# Side-chain changes in an antibody Fv against acylphosphatase

The starting design is an antibody Fv that sits across a helix and the adjoining strands of an acylphosphatase from Planctomycetota. Every structure and outcome here is computed; none is measured.

Target: MKTERKIFRYRGDVQGVGFRANAISQARGLRVAGFVKNEPDGDVTMDVQGPVESVEELAQRVAASMEFKINETLVDTREPLADRKGFKIRY

Starting design: VH: QVQLQQSGPRLVRPSQTLSLTCAISGDSVTSRLYTWSWIRQSPSRGLEWLGRTLLSGRFKNDYAVSVKSRITVNPDTSRNQFTLQLNSVTPEDTALYYCARGNVLKKAFDIWGQGTLVTVSS VL: QSALTQPASVSGSPGQSITISCTGTSSDIGSYNTVSWYQQHPDKAPKVLLYEFSKRASGVSSRFSGSKSGNTASLTISGLQAEDQADYHCSSRASNGKYVFGGGTKLTVL

The two are predicted to dock like this:
């Protein structure tokens, strides 16, 4: 019921390893909106919003599936945005 | 309310296999939130992370370089536990052995077993 | 791969502040913020105090604080109390994904 938005910044060996495609796959069946994006400094950003349980489930799925590539995860909570649709790779 | 209860022999002879079990209550070895580690402590080496198992699609293992050739960590989902198997032990493997739950995001060990002092001696 | 370096012992009087250092390399401390600190009383398992170098675990007193500069992390205990007498361990998740610990520091409260 409650909607939250979280921005995850993943640091480590996270670009060029299928991270963004994996994040999209892990979102299957979850009611989330936002994007996953490579950053110029080598990090990956996942900006995601949806029901609290769906956002937390996605975060768990990504953390577990990419455990051996992620050295550090930074998490920020923001206000949900209007008009977000789908969960996509952003370039 | 989450507890890790260790069991296993306290005396092992050189060249044999050290085997310990860590039973989990209040949580599941299949949780994607956590990893399941063995850590030992000795006067000469302090705390030393040995290895872990975690569910990442399937169970995967990750071992310290120093013991990689001798160690196996096995999850057991039916009994909700995980085991340490350390082959070809020497007196240098004498230590206080802990199992520990690690948090996937925080990268810290937040629940520890009671410890098992294992002596490797003739 | 690399061991983290801690002083073998530190001491302080009740009410004082003390700092315990934990020095590693860029591959285990310098590049990422994954340092944790543990308190261990005699005959007890370690208990997590801090994670992500400065964040307190649930129920941990604000007298415990952490910082990091370059390849060195520090644990500071303010308002030292007798029950703070214990061993203190740092750890980190190194860039190769392995966990490493410091050698431990015995804190004596005089």
């Amino acid at each position: 019921m409650k909607t939250e938005r979280k921005i995850f910044r993943y640091r480590g060996d996270v670009q060029g390893v299928g991270f963004r495609a994996n994040a999209i796959s892990q979102a299957r069946g979850l009611r989330v909106a936002g994007f996953v994006k490579n950053e110029p400094d080598g990090d990956v950003t996942m900006d995601v919003q949806g029901p609290v349980e769906s956002v937390e489930e996605l975060a768990q799925r990504v953390a577990a599936s990419m455990e051996f590539k992620i050295n550090e995860t930074l998490v920020d909570t923001r206000e949900p945005l209007a008009d977000r649709k789908g969960f996509k790779i952003r370039y | 309310q989450v507890q890790l209860q260790q069991s296993g022999p306290r005396l092992v002879r050189p060249s044999q296999t050290l085997s310990l079990t860590c039973a989990i209550s209040g949580d599941s070895v299949t949780s994607r939130l956590y990893t399941w580690s063995w850590i030992r402590q000795s006067p000469s080496r302090g705390l030393e992370w040995l290895g872990r198992t975690l569910l990442s699609g399937r169970f995967k293992n990750d071992y310290a370089v120093s013991v990689k050739s001798r160690i196996t960590v096995n999850p057991d989902t039916s009994r909700n536990q995980f085991t340490l198997q350390l082959n070809s032990v020497t007196p240098e493997d004498t230590a206080l052995y802990y199992c520990a739950r690690g948090n996937v995001l925080k990268k810290a060990f937040d629940i520890w077993g009671q410890g098992t002092l294992v002596t490797v001696s003739s | 791969q690399s061991a983290l370096t801690q002083p073998a012992s530190v001491s302080g009087s009740p009410g004082q502040s003390i700092t315990i250092s934990c020095t590693g390399t860029s591959s285990d401390i310098g590049s990422y913020n994954t340092v944790s600190w543990y308190q261990q009383h005699p005959d007890k398992a370690p208990k997590v105090l801090l994670y992500e170098f400065s964040k307190r675990a649930s129920g941990v007193s604000s007298r415990f604080s952490g910082s990091k500069s370059g390849n060195t992390a520090s644990l500071t205990i303010s308002g030292l109390q007798a029950e703070d007498q214990a061993d203190y361990h740092c750890s980190s998740r190194a860039s190769n994904g392995k966990y490493v610990f410091g050698g431990g520091t015995k804190l004596t409260v005089l």

Binder residues carry H: or L: for the heavy or light chain, and target residues have no prefix. Numbering is sequential along each chain and follows no antibody scheme. The heavy chain mainly covers the helical stretch from E57 to F68, while the light chain meets R11, N71 and E72. Both reach E67. Each candidate is compared with its parent, the best design so far.

1. The predicted effect of R to D at position L:93 is much weaker binding. In CDR-L3, L:R93 forms a salt bridge with E67 and a hydrogen bond to its backbone. Aspartate yields no reliable pose, probably because it is short and brings negative charge toward a glutamate.

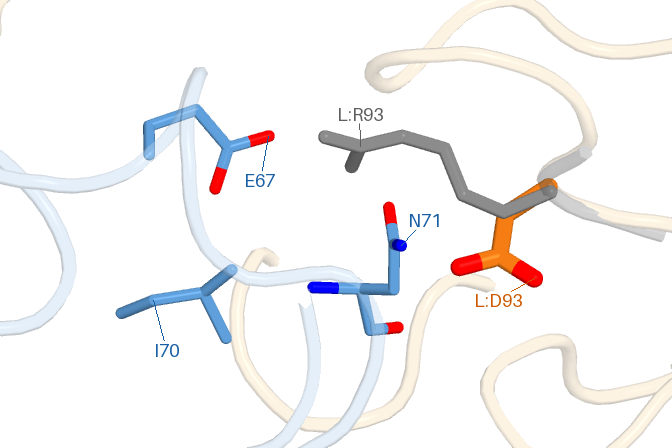
R (gray) to D (orange) at L:93, laid onto the parent's pose, with target residues E67, I70 and N71 in blue. In every panel, a dashed line is a polar contact in that particular model; the discussion ignores those that don't recur across predictions.

2. Should the binder carry N to L at position L:33, its predicted affinity falls sharply. L:N33 in CDR-L1 lies against E72 and hydrogen-bonds to it. Leucine is similar in size, but the complex becomes uncertain, suggesting that this site needs the polar amide.

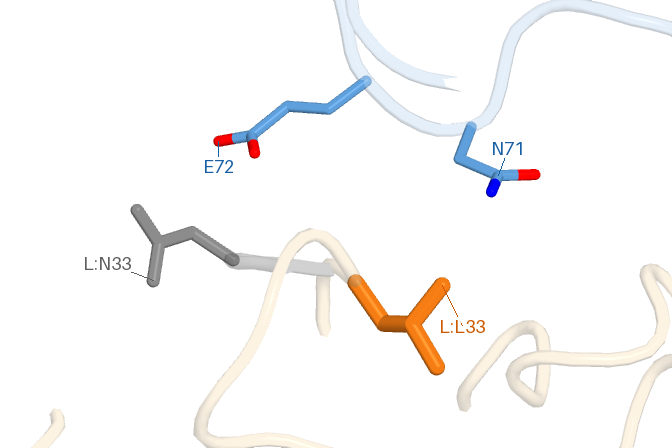
N to L at L:33, with target N71 and E72.

3. For binding to the target, K to R at position H:60 is predicted to be very harmful. H:K60 in CDR-H2 rests against the F68 ring, whereas the arginine candidate cannot be placed with confidence. The charge is conserved, so the broader guanidinium group may be the difficulty.

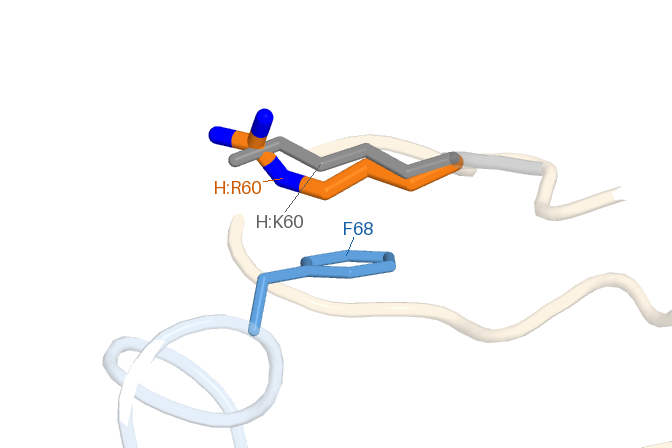
K to R at H:60, laid onto the parent's pose, with target F68.

4. With R to Y at position H:32, the modelled interaction is strongly disfavoured. H:R32 in CDR-H1 pairs with the charge of E57 and touches A64. Tyrosine cannot form that salt bridge, which may explain why no dependable pose emerges.

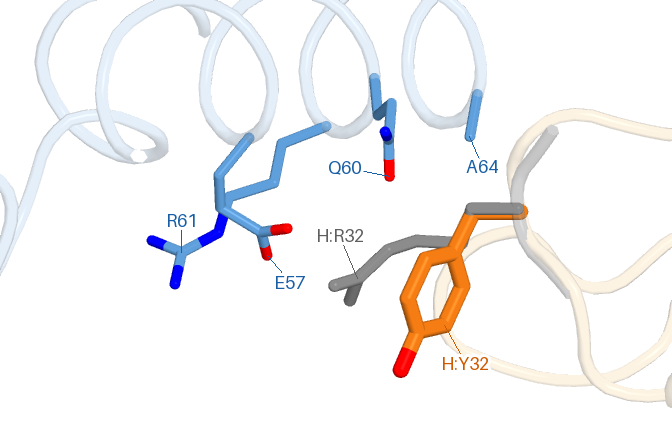
R to Y at H:32, laid onto the parent's pose, with target E57, Q60, R61 and A64.

5. Against the parent, V to I at position H:104 gives far weaker predicted binding. H:V104 in CDR-H3 sits against the small A63 side chain. Isoleucine leaves the docking unresolved; perhaps its rigid, β-branched shape points the extra methyl group in an awkward direction.

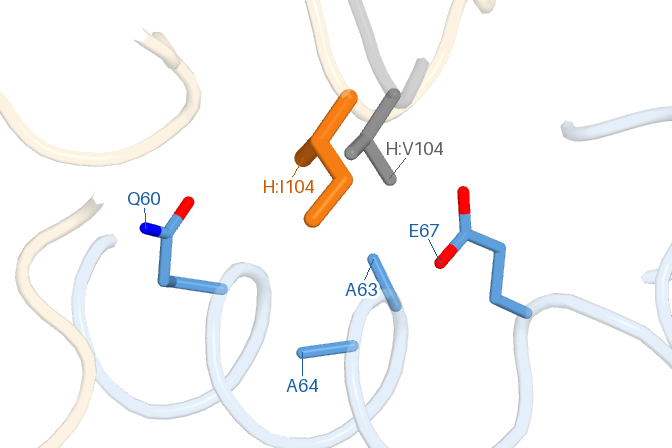
V to I at H:104, with target Q60, A63, A64 and E67.

6. The expected effect of N to K at position L:96 is a large fall in computed affinity. L:N96 in CDR-L3 has no persistent contact with the target, yet the lysine candidate lacks a credible pose. The contacts do not explain this result.

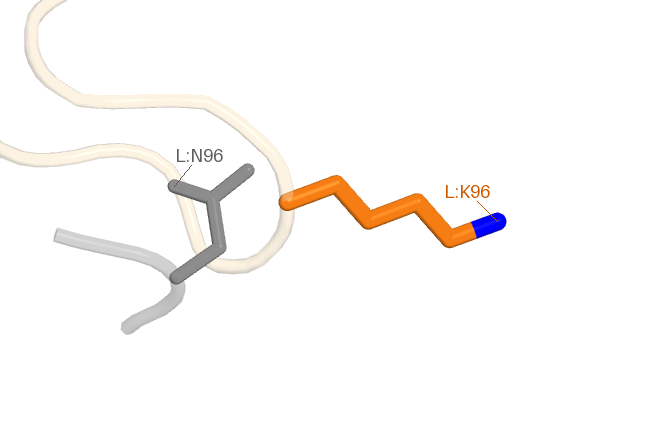
N to K at L:96, laid onto the parent's pose, with no target residue close enough to draw.

7. Should the binder carry R to N at position L:93, its computed affinity drops steeply. Asparagine can donate hydrogen bonds, but it lacks the charge and reach that arginine brings to E67. No clear binding mode appears, so polarity alone seems insufficient.

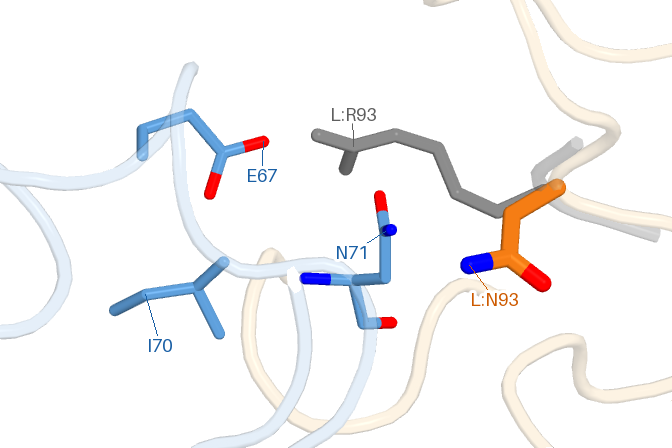
R to N at L:93, laid onto the parent's pose, with target E67, I70 and N71.

8. For predicted binding, S to R at position H:56 is severely damaging. H:S56 in CDR-H2 hydrogen-bonds to the backbone of A64, which requires a close approach to the helix. Arginine is plausibly too large for that space, and its placement remains uncertain.

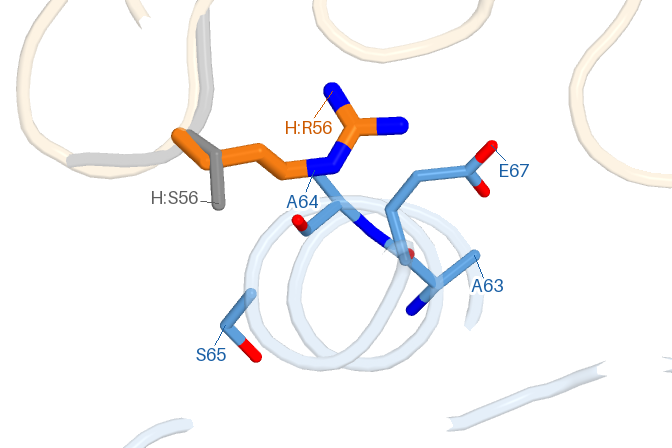
S to R at H:56, laid onto the parent's pose, with target A63, A64, S65 and E67.

9. With R to Y at position L:93, interaction is expected to be heavily disfavoured. Tyrosine offers length and a hydroxyl, but no positive charge to pair with E67. The Fv finds no settled position, suggesting that bulk cannot replace the salt bridge.

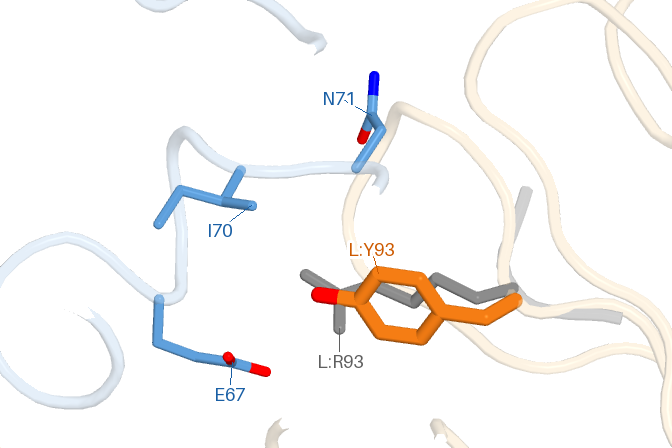
R to Y at L:93, laid onto the parent's pose, with target E67, I70 and N71.

10. Compared with the parent, V to L at position H:104 is about equivalent in predicted binding. Leucine keeps the A63 contact and also reaches A64 and E67. Elsewhere, H:R32 gains a salt bridge with E53 and contact with Q60, and H:L33 gains a backbone hydrogen bond to Q60. Leucine branches farther from the backbone than isoleucine, which may let it fit. The added contacts bring no clear advantage, and valine stays.

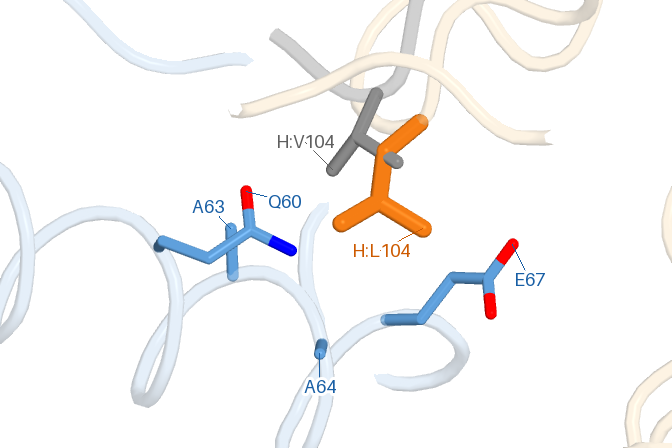
V to L at H:104, with target Q60, A63, A64 and E67.

11. The predicted effect of L to K at position H:33 is stronger binding. Both residues lie against Q60, and H:V104 now also touches E67. Lysine may suit this polar neighbour because it keeps a hydrocarbon stem for packing while ending in a readily hydrated amine. This candidate becomes the parent.

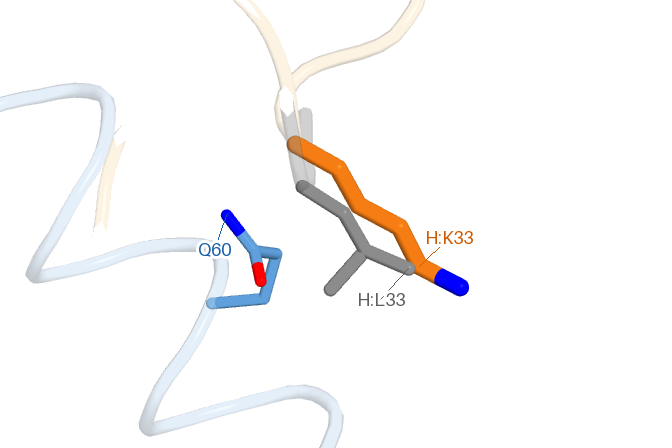
L to K at H:33, with target Q60.

12. Should the binder carry Y to A at position L:32, its modelled affinity falls a long way. The L:Y32 side chain in CDR-L1 spans R11, N71 and E72. Alanine gives no trustworthy pose, presumably because that broad packing surface is gone.

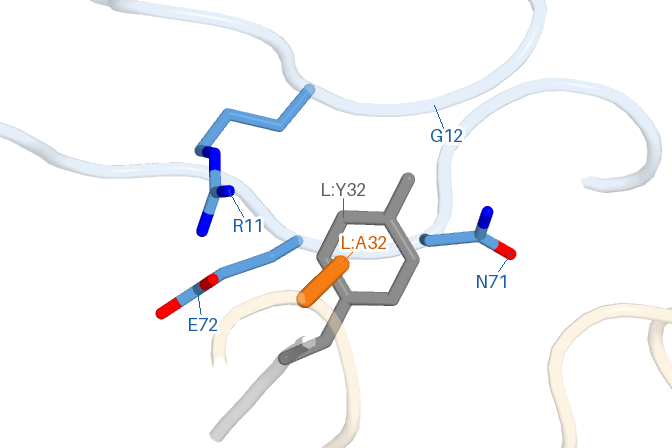
Y to A at L:32, laid onto the parent's pose, with target R11, G12, N71 and E72.

13. For binding, Y to F at position L:32 is predicted to be highly detrimental. Phenylalanine keeps the ring that meets R11, N71 and E72, yet the complex is poorly defined, which points to the missing hydroxyl. Tyrosine hydrogen-bonds to N71 in the starting design, but that bond is not seen in the present parent, so the explanation is tentative.

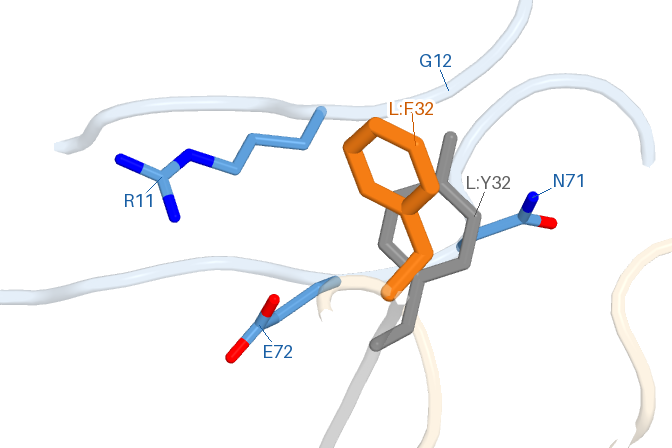
Y to F at L:32, with target R11, G12, N71 and E72.

14. With Y to T at position L:32, the computed interaction is greatly disfavoured. Threonine only grazes E72 and gives up the packing against R11 and N71, while neighbouring L:S31 loses its backbone hydrogen bond to R11. H:R52 gains packing against E67 and H:K107 a salt bridge to it, without making up the loss. A hydroxyl on a short side chain apparently cannot stand in for tyrosine.

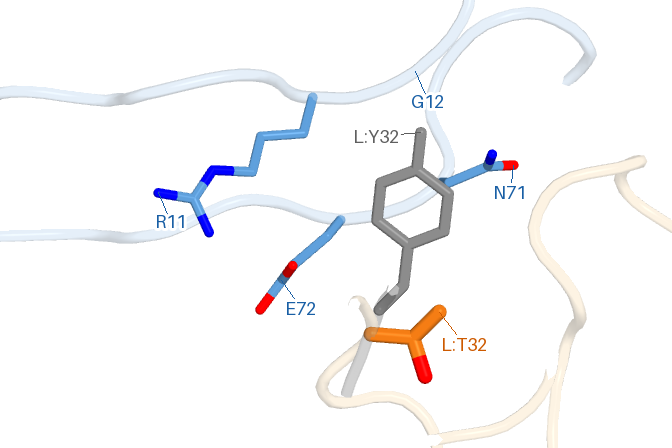
Y to T at L:32, with target R11, G12, N71 and E72.

15. Relative to the parent, N to V at position H:103 gives stronger predicted binding. Neither residue makes lasting contact with the target, but H:K107, farther along CDR-H3, now rests against N71. Valine may act indirectly by restricting the loop's shape, though the contacts do not establish this. The change is carried forward.

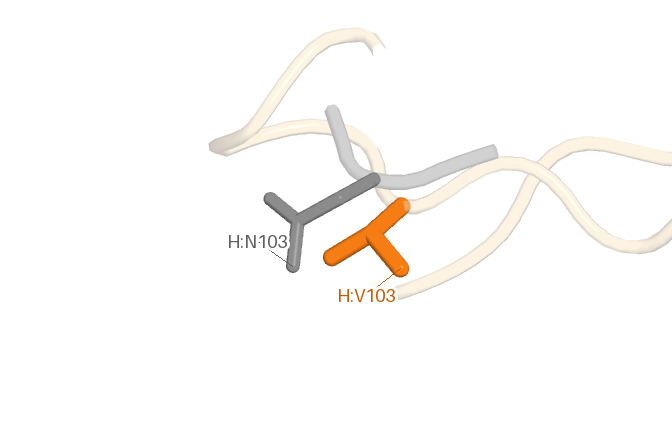
N to V at H:103, with no target residue close enough to draw.

16. The predicted effect of R to E at position L:93 is far weaker binding. In this parent, arginine forms the E67 salt bridge and hydrogen-bonds to the backbones of E67 and I70. Glutamate produces no convincing pose, probably because it cannot donate those bonds and repels E67.

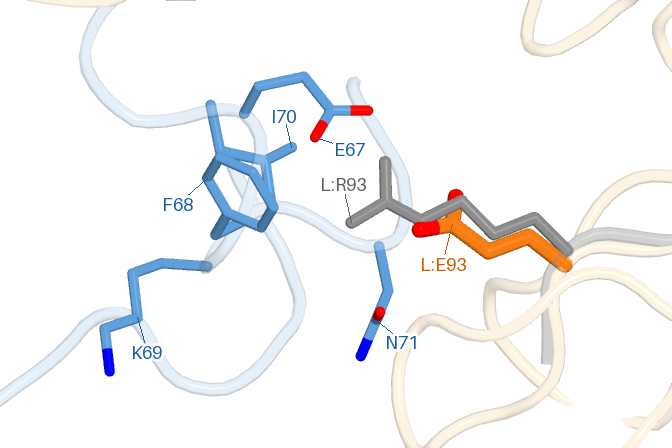
R to E at L:93, laid onto the parent's pose, with target E67, F68, K69, I70 and N71.

The best design is candidate 15, which combines L to K at position H:33 with N to V at position H:103. It is predicted to bind far better than the starting design, and its interface is modelled with confidence.

Final design: VH: QVQLQQSGPRLVRPSQTLSLTCAISGDSVTSRKYTWSWIRQSPSRGLEWLGRTLLSGRFKNDYAVSVKSRITVNPDTSRNQFTLQLNSVTPEDTALYYCARGVVLKKAFDIWGQGTLVTVSS VL: QSALTQPASVSGSPGQSITISCTGTSSDIGSYNTVSWYQQHPDKAPKVLLYEFSKRASGVSSRFSGSKSGNTASLTISGLQAEDQADYHCSSRASNGKYVFGGGTKLTVL

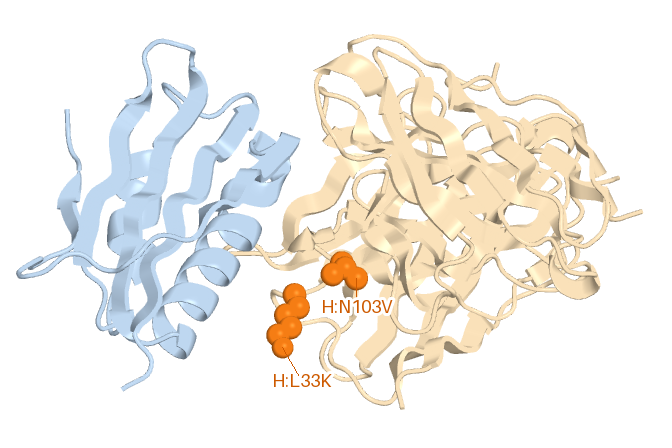
The final complex, with the target pale blue, the binder pale orange and the side chains that differ from the start as orange spheres.

Against this target, the predictions favour positive charge around E67, supplied by L:R93 and H:R52. At L:93, acidic, amide and aromatic replacements all fare badly. The strand surface at R11, N71 and E72 favours tyrosine at L:32, apparently for both ring and hydroxyl, and a hydrogen-bonding asparagine at L:33.

Along the helical stretch, the predictions favour arginine at H:32 opposite E57, a small serine at H:56 beside the A64 backbone, and valine or leucine at H:104 over A63. F68 is covered by H:L54, H:K60 and H:D62. Lysine at H:33 and valine at H:103 both help, although neither makes a steady target contact in the final model.

The changes to avoid are those that remove a charged or hydrogen-bonding partner, add a bulky arginine at H:56, or put lysine at L:96. Chemical similarity is no safeguard: arginine at H:60, isoleucine at H:104 and phenylalanine at L:32 are all conservative changes, and each greatly weakens predicted binding.